# Mutational study of a minibinder against a DUF2218 domain-containing protein

The target was a DUF2218 domain-containing protein from Alphaproteobacteria, and the sequence used may represent a single domain of it. Its binding site was largely helical and combined basic side chains with histidines and other aromatic residues.

Target sequence: MLKQTVTACGAKLACQVDWMGPKTGQMELDMPVSTSTVATAHASKYLQQLCKHWSHKFAVEFTAEHGRVPFSDTAEVTFAADANALHVTLSVAEPSQLERYETVVADHLKRFAFREELHITWNT

Starting design, a helical minibinder of 70 residues: MTEEEMYEELKEYMTEEDLEDLREYVEELREKKGDRAAYHFLVEQFVFIVFPNPFNPGLAKAIFEAIANQ

Here is the predicted structure of the unmutated complex.
Amino acid sequence: MLKQTVTACGAKLACQVDWMGPKTGQMELDMPVSTSTVATAHASKYLQQLCKHWSHKFAVEFTAEHGRVPFSDTAEVTFAADANALHVTLSVAEPSQLERYETVVADHLKRFAFREELHITWNT
Amino acid sequence: MTEEEMYEELKEYMTEEDLEDLREYVEELREKKGDRAAYHFLVEQFVFIVFPNPFNPGLAKAIFEAIANQ
Repeated sequence: MLKQTVTACGAKLACQVDWMGPKTGQMELDMPVSTSTVATAHASKYLQQLCKHWSHKFAVEFTAEHGRVPFSDTAEVTFAADANALHVTLSVAEPSQLERYETVVADHLKRFAFREELHITWNT
Repeated sequence: MTEEEMYEELKEYMTEEDLEDLREYVEELREKKGDRAAYHFLVEQFVFIVFPNPFNPGLAKAIFEAIANQ
């Protein structure tokens, strides 16, 4: 059954979040957070590469110094780049999934950083 | 799929500067470890960049195998 909205430019005028159960707004403020400060002289380069990479699948927003990748309504990573480090903040509503997302983010960073060895440790 | 076809597709995902850096690294790897190692590295980067499915490593592996065995 196609639920195709014939008005393609108007199909998603409403925000896509119409499952506004009472737990959505309040629980997201208390989401488990894991952070990493990744020492590198190339933080902005990796930030932009990774954000461009994920733009093909997620609604990514980024600049040379900040990035946000919403993996889902309940999981996102943000990046802040300075001259000495990439600061990574991972927010995941399900604590049991936190390590999975940590691995995903670390593995992708290391693949873009193919000329150096990044040391990534997470503080939860 | 040839290395040049992979580089051509990668232009849609990388700046020219980043792509040149990748190409240089692949050639360095070829000198150090041979053609197969260089090709497999490029295929891994290609699959990783072009097919951004971070939560399905089995799919990434299958795509890698399909490309690497042609």

The site drew on target residues from K45 to F58 and from R100 to R115, each a helical stretch ending in a loop, together with F71 on a strand. All structures were modeled, so every effect on binding described here is a prediction and not a measurement. Each variant was made from, and compared with, the best design so far, called the template. Residues belong to the binder unless marked as the target's.

## 1. I49->T and F55->Y

The pairing of I49->T in helix 3 with F55->Y in the following loop was disfavored by the calculation. In the template, I49 rested on target F112, while F55 lay among target F71, R100, Y101 and V104. Both mutations added a hydroxyl at a largely nonpolar contact, which may have been costly, but the variant could not be placed reliably on the target.

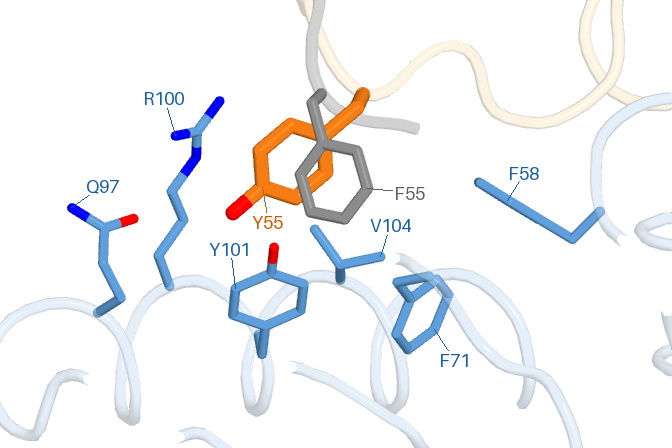
F55->Y near target F58, F71, Y101 and V104, with the variant overlaid on the template's pose (old side chain gray, new one orange, target residues blue). These views use one predicted model apiece and draw its polar contacts as dashes; some don't hold up in repeat predictions, and the text doesn't count them.

## 2. I49->A and P52->N

The calculation disfavored I49->A combined with the loop mutation P52->N. Alanine offered less surface to target F112, and asparagine replaced a rigid ring that had lain against target H53. With no dependable model of the complex, the cause remained uncertain.

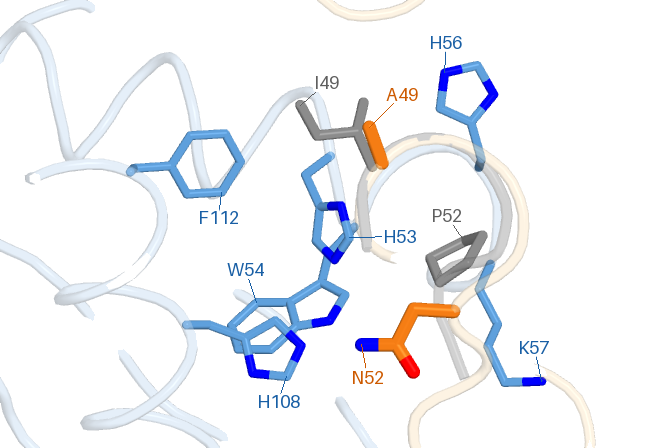
P52->N and I49->A near target H53, H108 and F112, overlaid on the template's pose.

## 3. E24->D

E24->D, in helix 2, left the prediction essentially unchanged. Glutamate had formed a salt bridge with target R115, which the shorter aspartate scarcely reached. The template was kept.

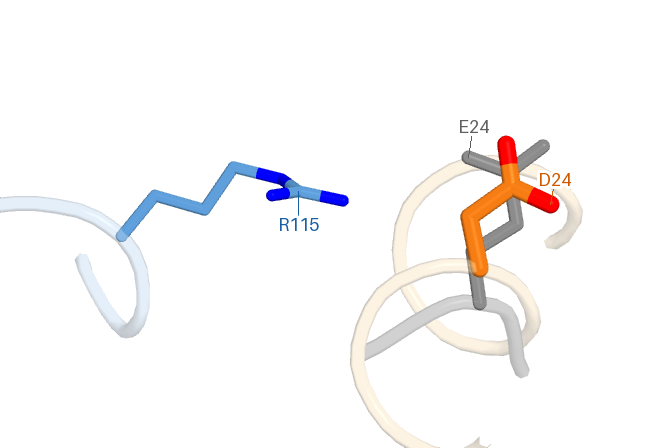
E24->D beside target R115.

## 4. E24->A

E24->A was also neutral in the calculation and was not adopted. Alanine removed the charge and only grazed target R115. The bridge thus appeared dispensable, perhaps because D21 and E28 already paired with that arginine.

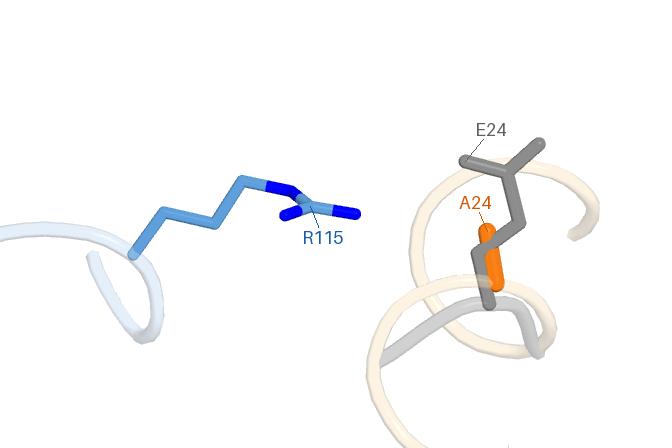
E24->A beside target R115.

## 5. L22->W and F55->I

A variant carrying L22->W in helix 2 and F55->I was disfavored. L22 had touched target F114, where tryptophan may have been too bulky, and isoleucine lacked the flat ring that F55 presented to target F71 and Y101. Both explanations were tentative, since no reliable binding arrangement emerged.

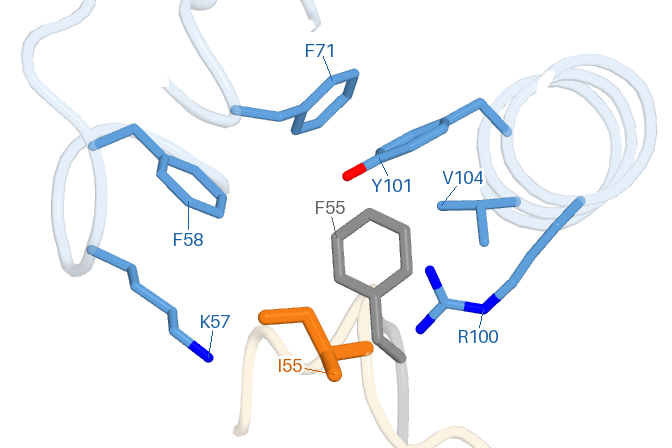
F55->I with target F71, R100, Y101 and V104.

## 6. Q45->I

Q45->I, in helix 3, was disfavored by the calculation. Glutamine had hydrogen-bonded to the backbone of target R111, which a hydrocarbon side chain cannot do. Losing that bond was a plausible cause, although the variant's own contacts could not be established.

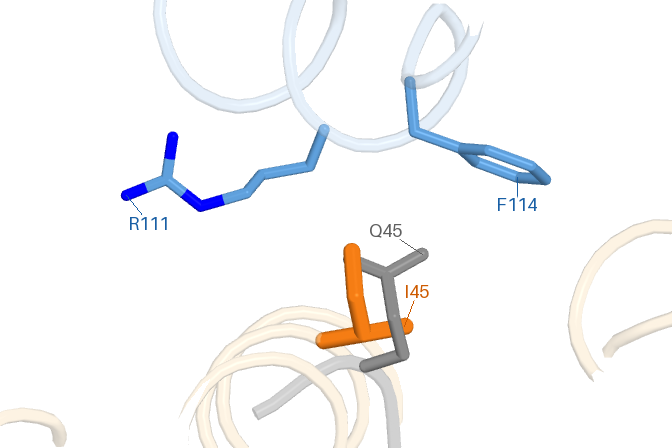
Q45->I near target R111 and F114.

## 7. P52->D

P52->D was strongly favored by the calculation, and this variant became the template. Proline had simply leaned on target H53. Aspartate lay against both target H53 and H108, hydrogen-bonded to each, and added a backbone hydrogen bond with target K57. A short carboxylate is a good acceptor for histidine, and here it linked the two stretches of the site. This apparently outweighed the packing lost between D21 and target R115 and between P54 and target W54.

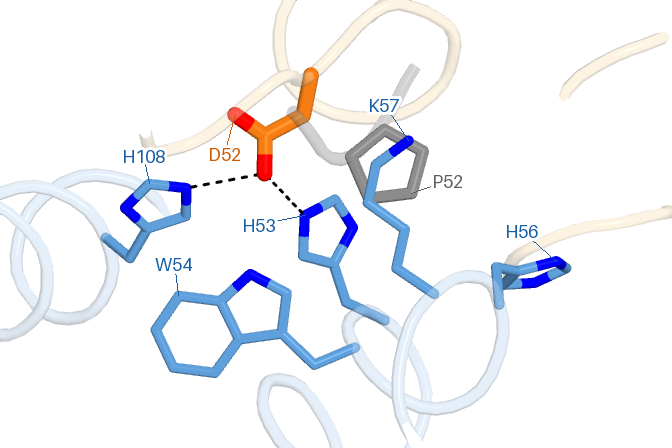
P52->D among target H53, K57 and H108.

## 8. F46->Y and A60->E

The calculation favored F46->Y in helix 3 together with A60->E in helix 4, and both entered the template. Position 46 made no lasting target contact with either ring. Alanine 60 had made none either, but glutamate formed a salt bridge with target R111, and I49 settled against target F112 as in the starting design. The bridge offered a plausible explanation, but the two mutations were not tested separately.

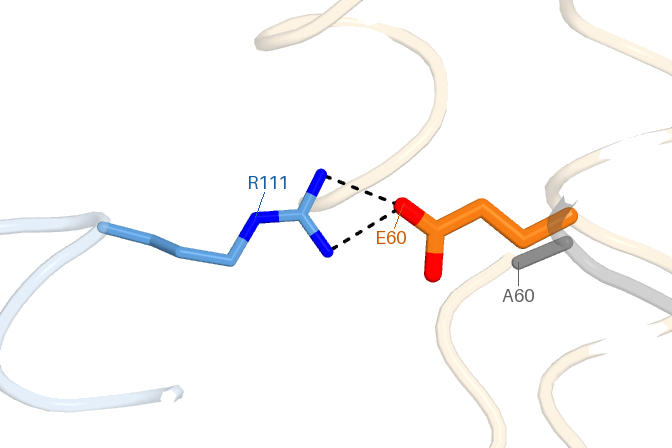
A60->E beside target R111.

## 9. F48->S

F48->S, in helix 3, was strongly disfavored. The phenyl ring had spanned target H108, R111 and F112, whereas serine reached only the arginine, through packing and a backbone hydrogen bond. New polar contacts from D52 to target W54 and R111 did not compensate, suggesting that the ring's broad surface mattered.

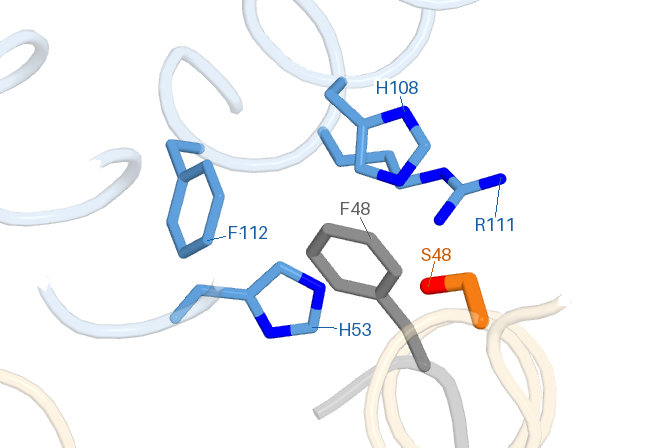
F48->S facing target H108, R111 and F112.

## 10. D52->Q

The calculation disfavored D52->Q. Glutamine still hydrogen-bonded to target H53 and also touched target H56, but the bonds to target H108 and K57 disappeared. A longer, neutral side chain seemed unable to bridge the histidines as aspartate had.

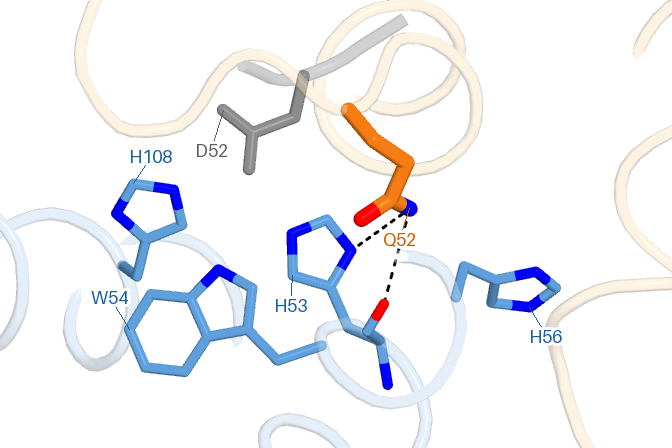
D52->Q among target H53, H56 and H108.

## 11. Y25->Q

Y25->Q, in helix 2, was strongly disfavored by the calculation. Tyrosine had covered target F114 and R115, and glutamine retained only the former. L22 and F41 also parted from target F114, and D21 lost its backbone hydrogen bond with target R115. The ring therefore appeared to support a whole cluster of contacts around this target loop.

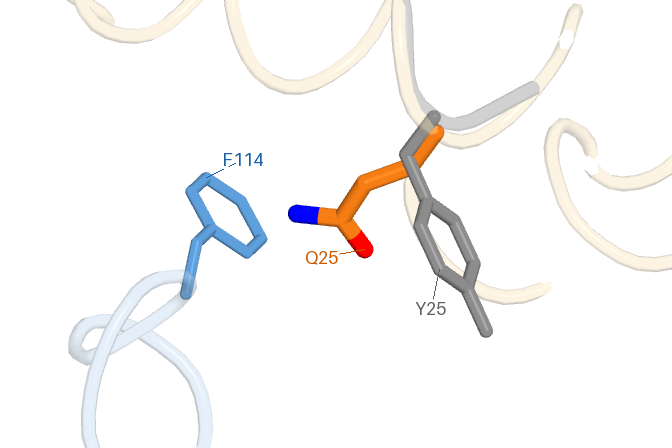
Y25->Q beside target F114, with the template overlaid on the variant's pose.

## 12. T15->E

T15->E, in the loop after helix 1, made no appreciable difference and was not retained. Threonine had only brushed target K52, while glutamate lay against it and formed a salt bridge. Such peripheral ion pairs may gain little because water competes for both charges.

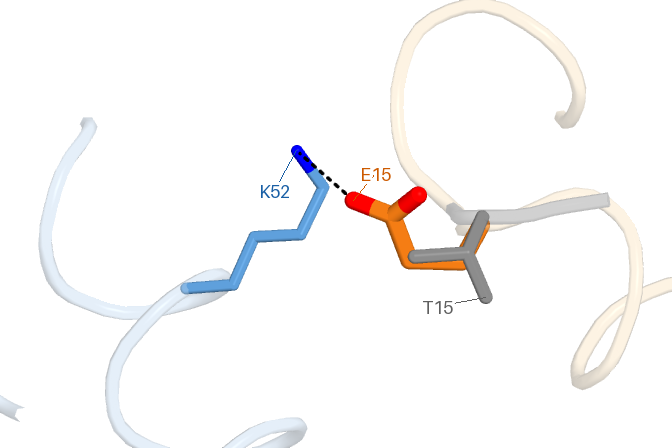
T15->E beside target K52.

## 13. F48->E and P54->L

Together, F48->E and the loop mutation P54->L were disfavored. Glutamate paired with target R111 but gave up the ring's contacts with target H108 and F112. Where proline had touched target K57 and F58, leucine reached target W54, F58, F71 and V104, while F55 lost target F71. Contacts around target Q49 also rearranged. The outcome was consistent with a need for the F48 ring, and the separate effect of leucine remained unknown.

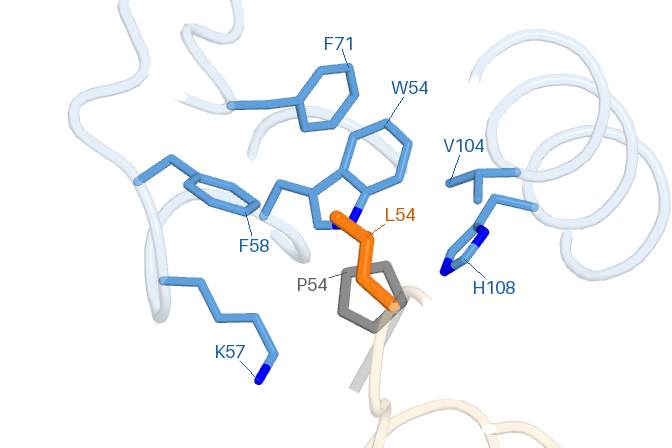
P54->L among target W54, F58, F71 and V104.

## 14. E60->K

The charge reversal E60->K was disfavored by the calculation. Lysine lost the salt bridge to target R111 and hardly met target H108. E44 took up a bridge to that arginine, but I49 left target F112. A positive charge probably suited this basic patch poorly, although that did not establish how much glutamate had gained over alanine.

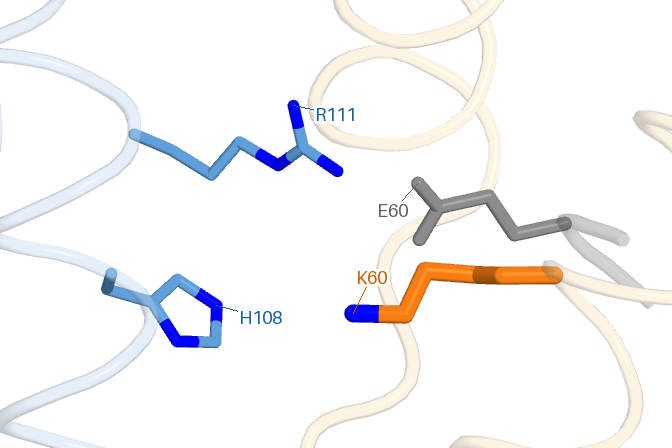
E60->K near target H108 and R111.

## 15. D21->N and D52->P

The calculation disfavored D21->N in helix 2 combined with the reversion D52->P. Asparagine hydrogen-bonded to target R115 but could not maintain the salt bridges to target K45 and R115. Proline again touched only target H53. Given variant 7, the reversion could have sufficed to explain the result, so the value of the D21 charge stayed open.

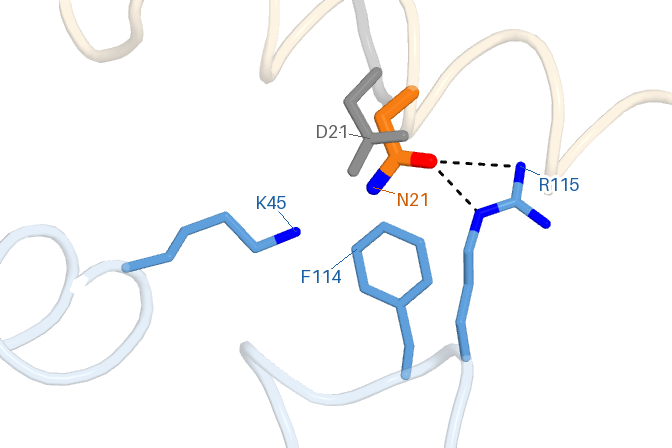
D21->N with target K45, F114 and R115.

## 16. E24->D and D52->L

E24->D with D52->L was strongly disfavored. Position 24 only skimmed target R115, both before and after. Leucine lay against target H53, H56 and K57 without any of aspartate's hydrogen bonds, and I49 lost target F112. Because E24->D alone had been neutral on the starting design, leucine was the likelier cause.

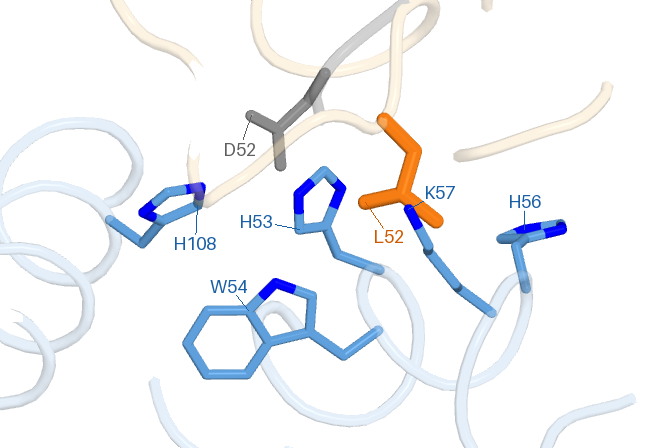
D52->L among target H53, H56, K57 and H108.

## 17. Y13->N and D18->E

The calculation was indifferent to Y13->N in helix 1 paired with D18->E in helix 2, so the template stood. Asparagine largely surrendered tyrosine's contact with target H56. Glutamate stayed against target Q49 but exchanged the hydrogen bond there for a salt bridge to target K52, while D21 lost its bridge to target K45. These changes may have canceled, or each may have been minor.

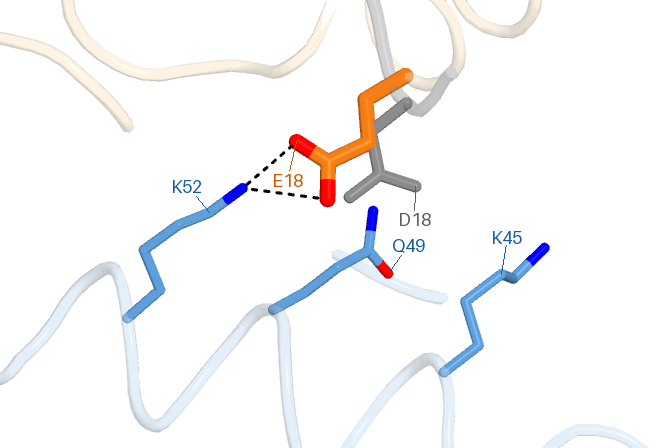
D18->E near target K45, Q49 and K52.

## 18. K32->E and F55->Y

K32->E in helix 2 with F55->Y was neither favored nor disfavored, and was not carried forward. Position 32 had no persistent target contact in either form. Tyrosine rested on target F58 instead of the patch around target F71 and Y101, while I49 lost target F112 and D52 lost its backbone bond with target K57. The contacts did not explain why these losses were tolerated, but the result cautioned against blaming tyrosine alone for variant 1.

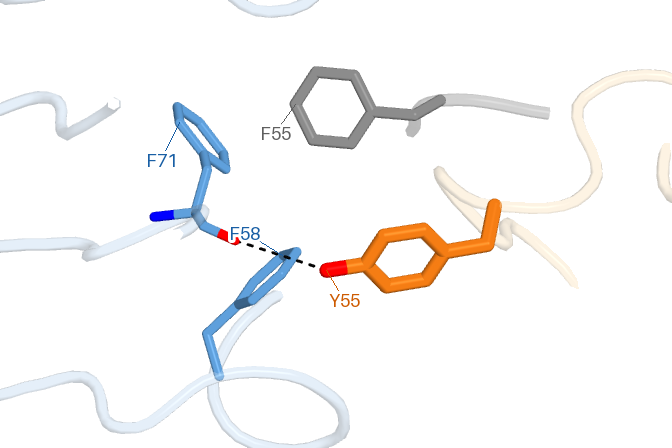
F55->Y near target F58 and F71, with the template overlaid on the variant's pose.

## 19. F48->T

The calculation strongly disfavored F48->T. Threonine touched and hydrogen-bonded to target R111 but missed target H108 and F112. P54 also lost target F58, and E60 lost its salt bridge. As with serine, contacts gained elsewhere, here by E44, Q45 and D52, apparently could not replace the ring.

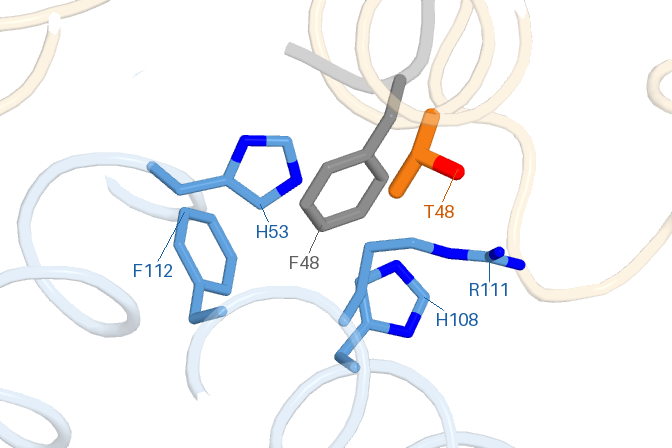
F48->T facing target H108, R111 and F112.

## The resulting design and the target's preferences

The best design was variant 8, which carried F46->Y, P52->D and A60->E. It was strongly favored over the starting design, and its interface was predicted with confidence.

Final sequence: MTEEEMYEELKEYMTEEDLEDLREYVEELREKKGDRAAYHFLVEQYVFIVFDNPFNPGLEKAIFEAIANQ

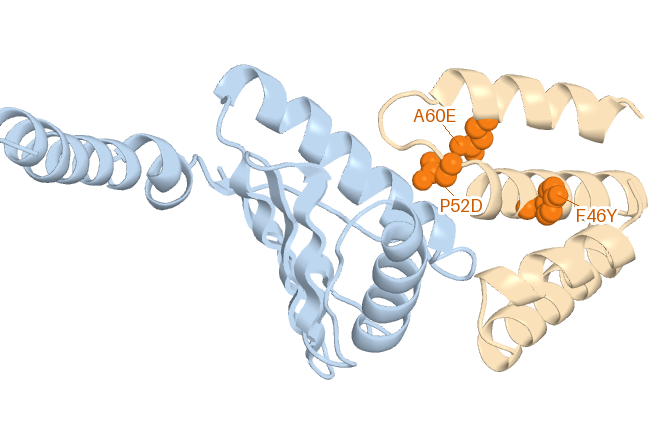
The final complex, with the target pale blue, the binder pale orange and the side chains from F46->Y, P52->D and A60->E as orange spheres.

The predictions favored a binder built around two aromatic anchors and a short acid: F48 across target H108, R111 and F112, Y25 over target F114 and R115, and D52 between target H53 and H108. They also preferred glutamine to isoleucine at position 45, beside the backbone of target R111, and glutamate to lysine at position 60, near that arginine's charge. Nonpolar L22, F41, I49 and F55 completed the modeled packing, although none was tested alone.

The changes to avoid, according to the predictions, were polar replacements for either anchor ring, an uncharged residue at position 52 and a positive charge at position 60. Positions 13, 15, 18, 24 and 32 tolerated the mutations tried, and adding or removing a peripheral salt bridge made little difference. On this basic surface, an acid appeared to help only where it was well placed and the aromatic anchors were preserved.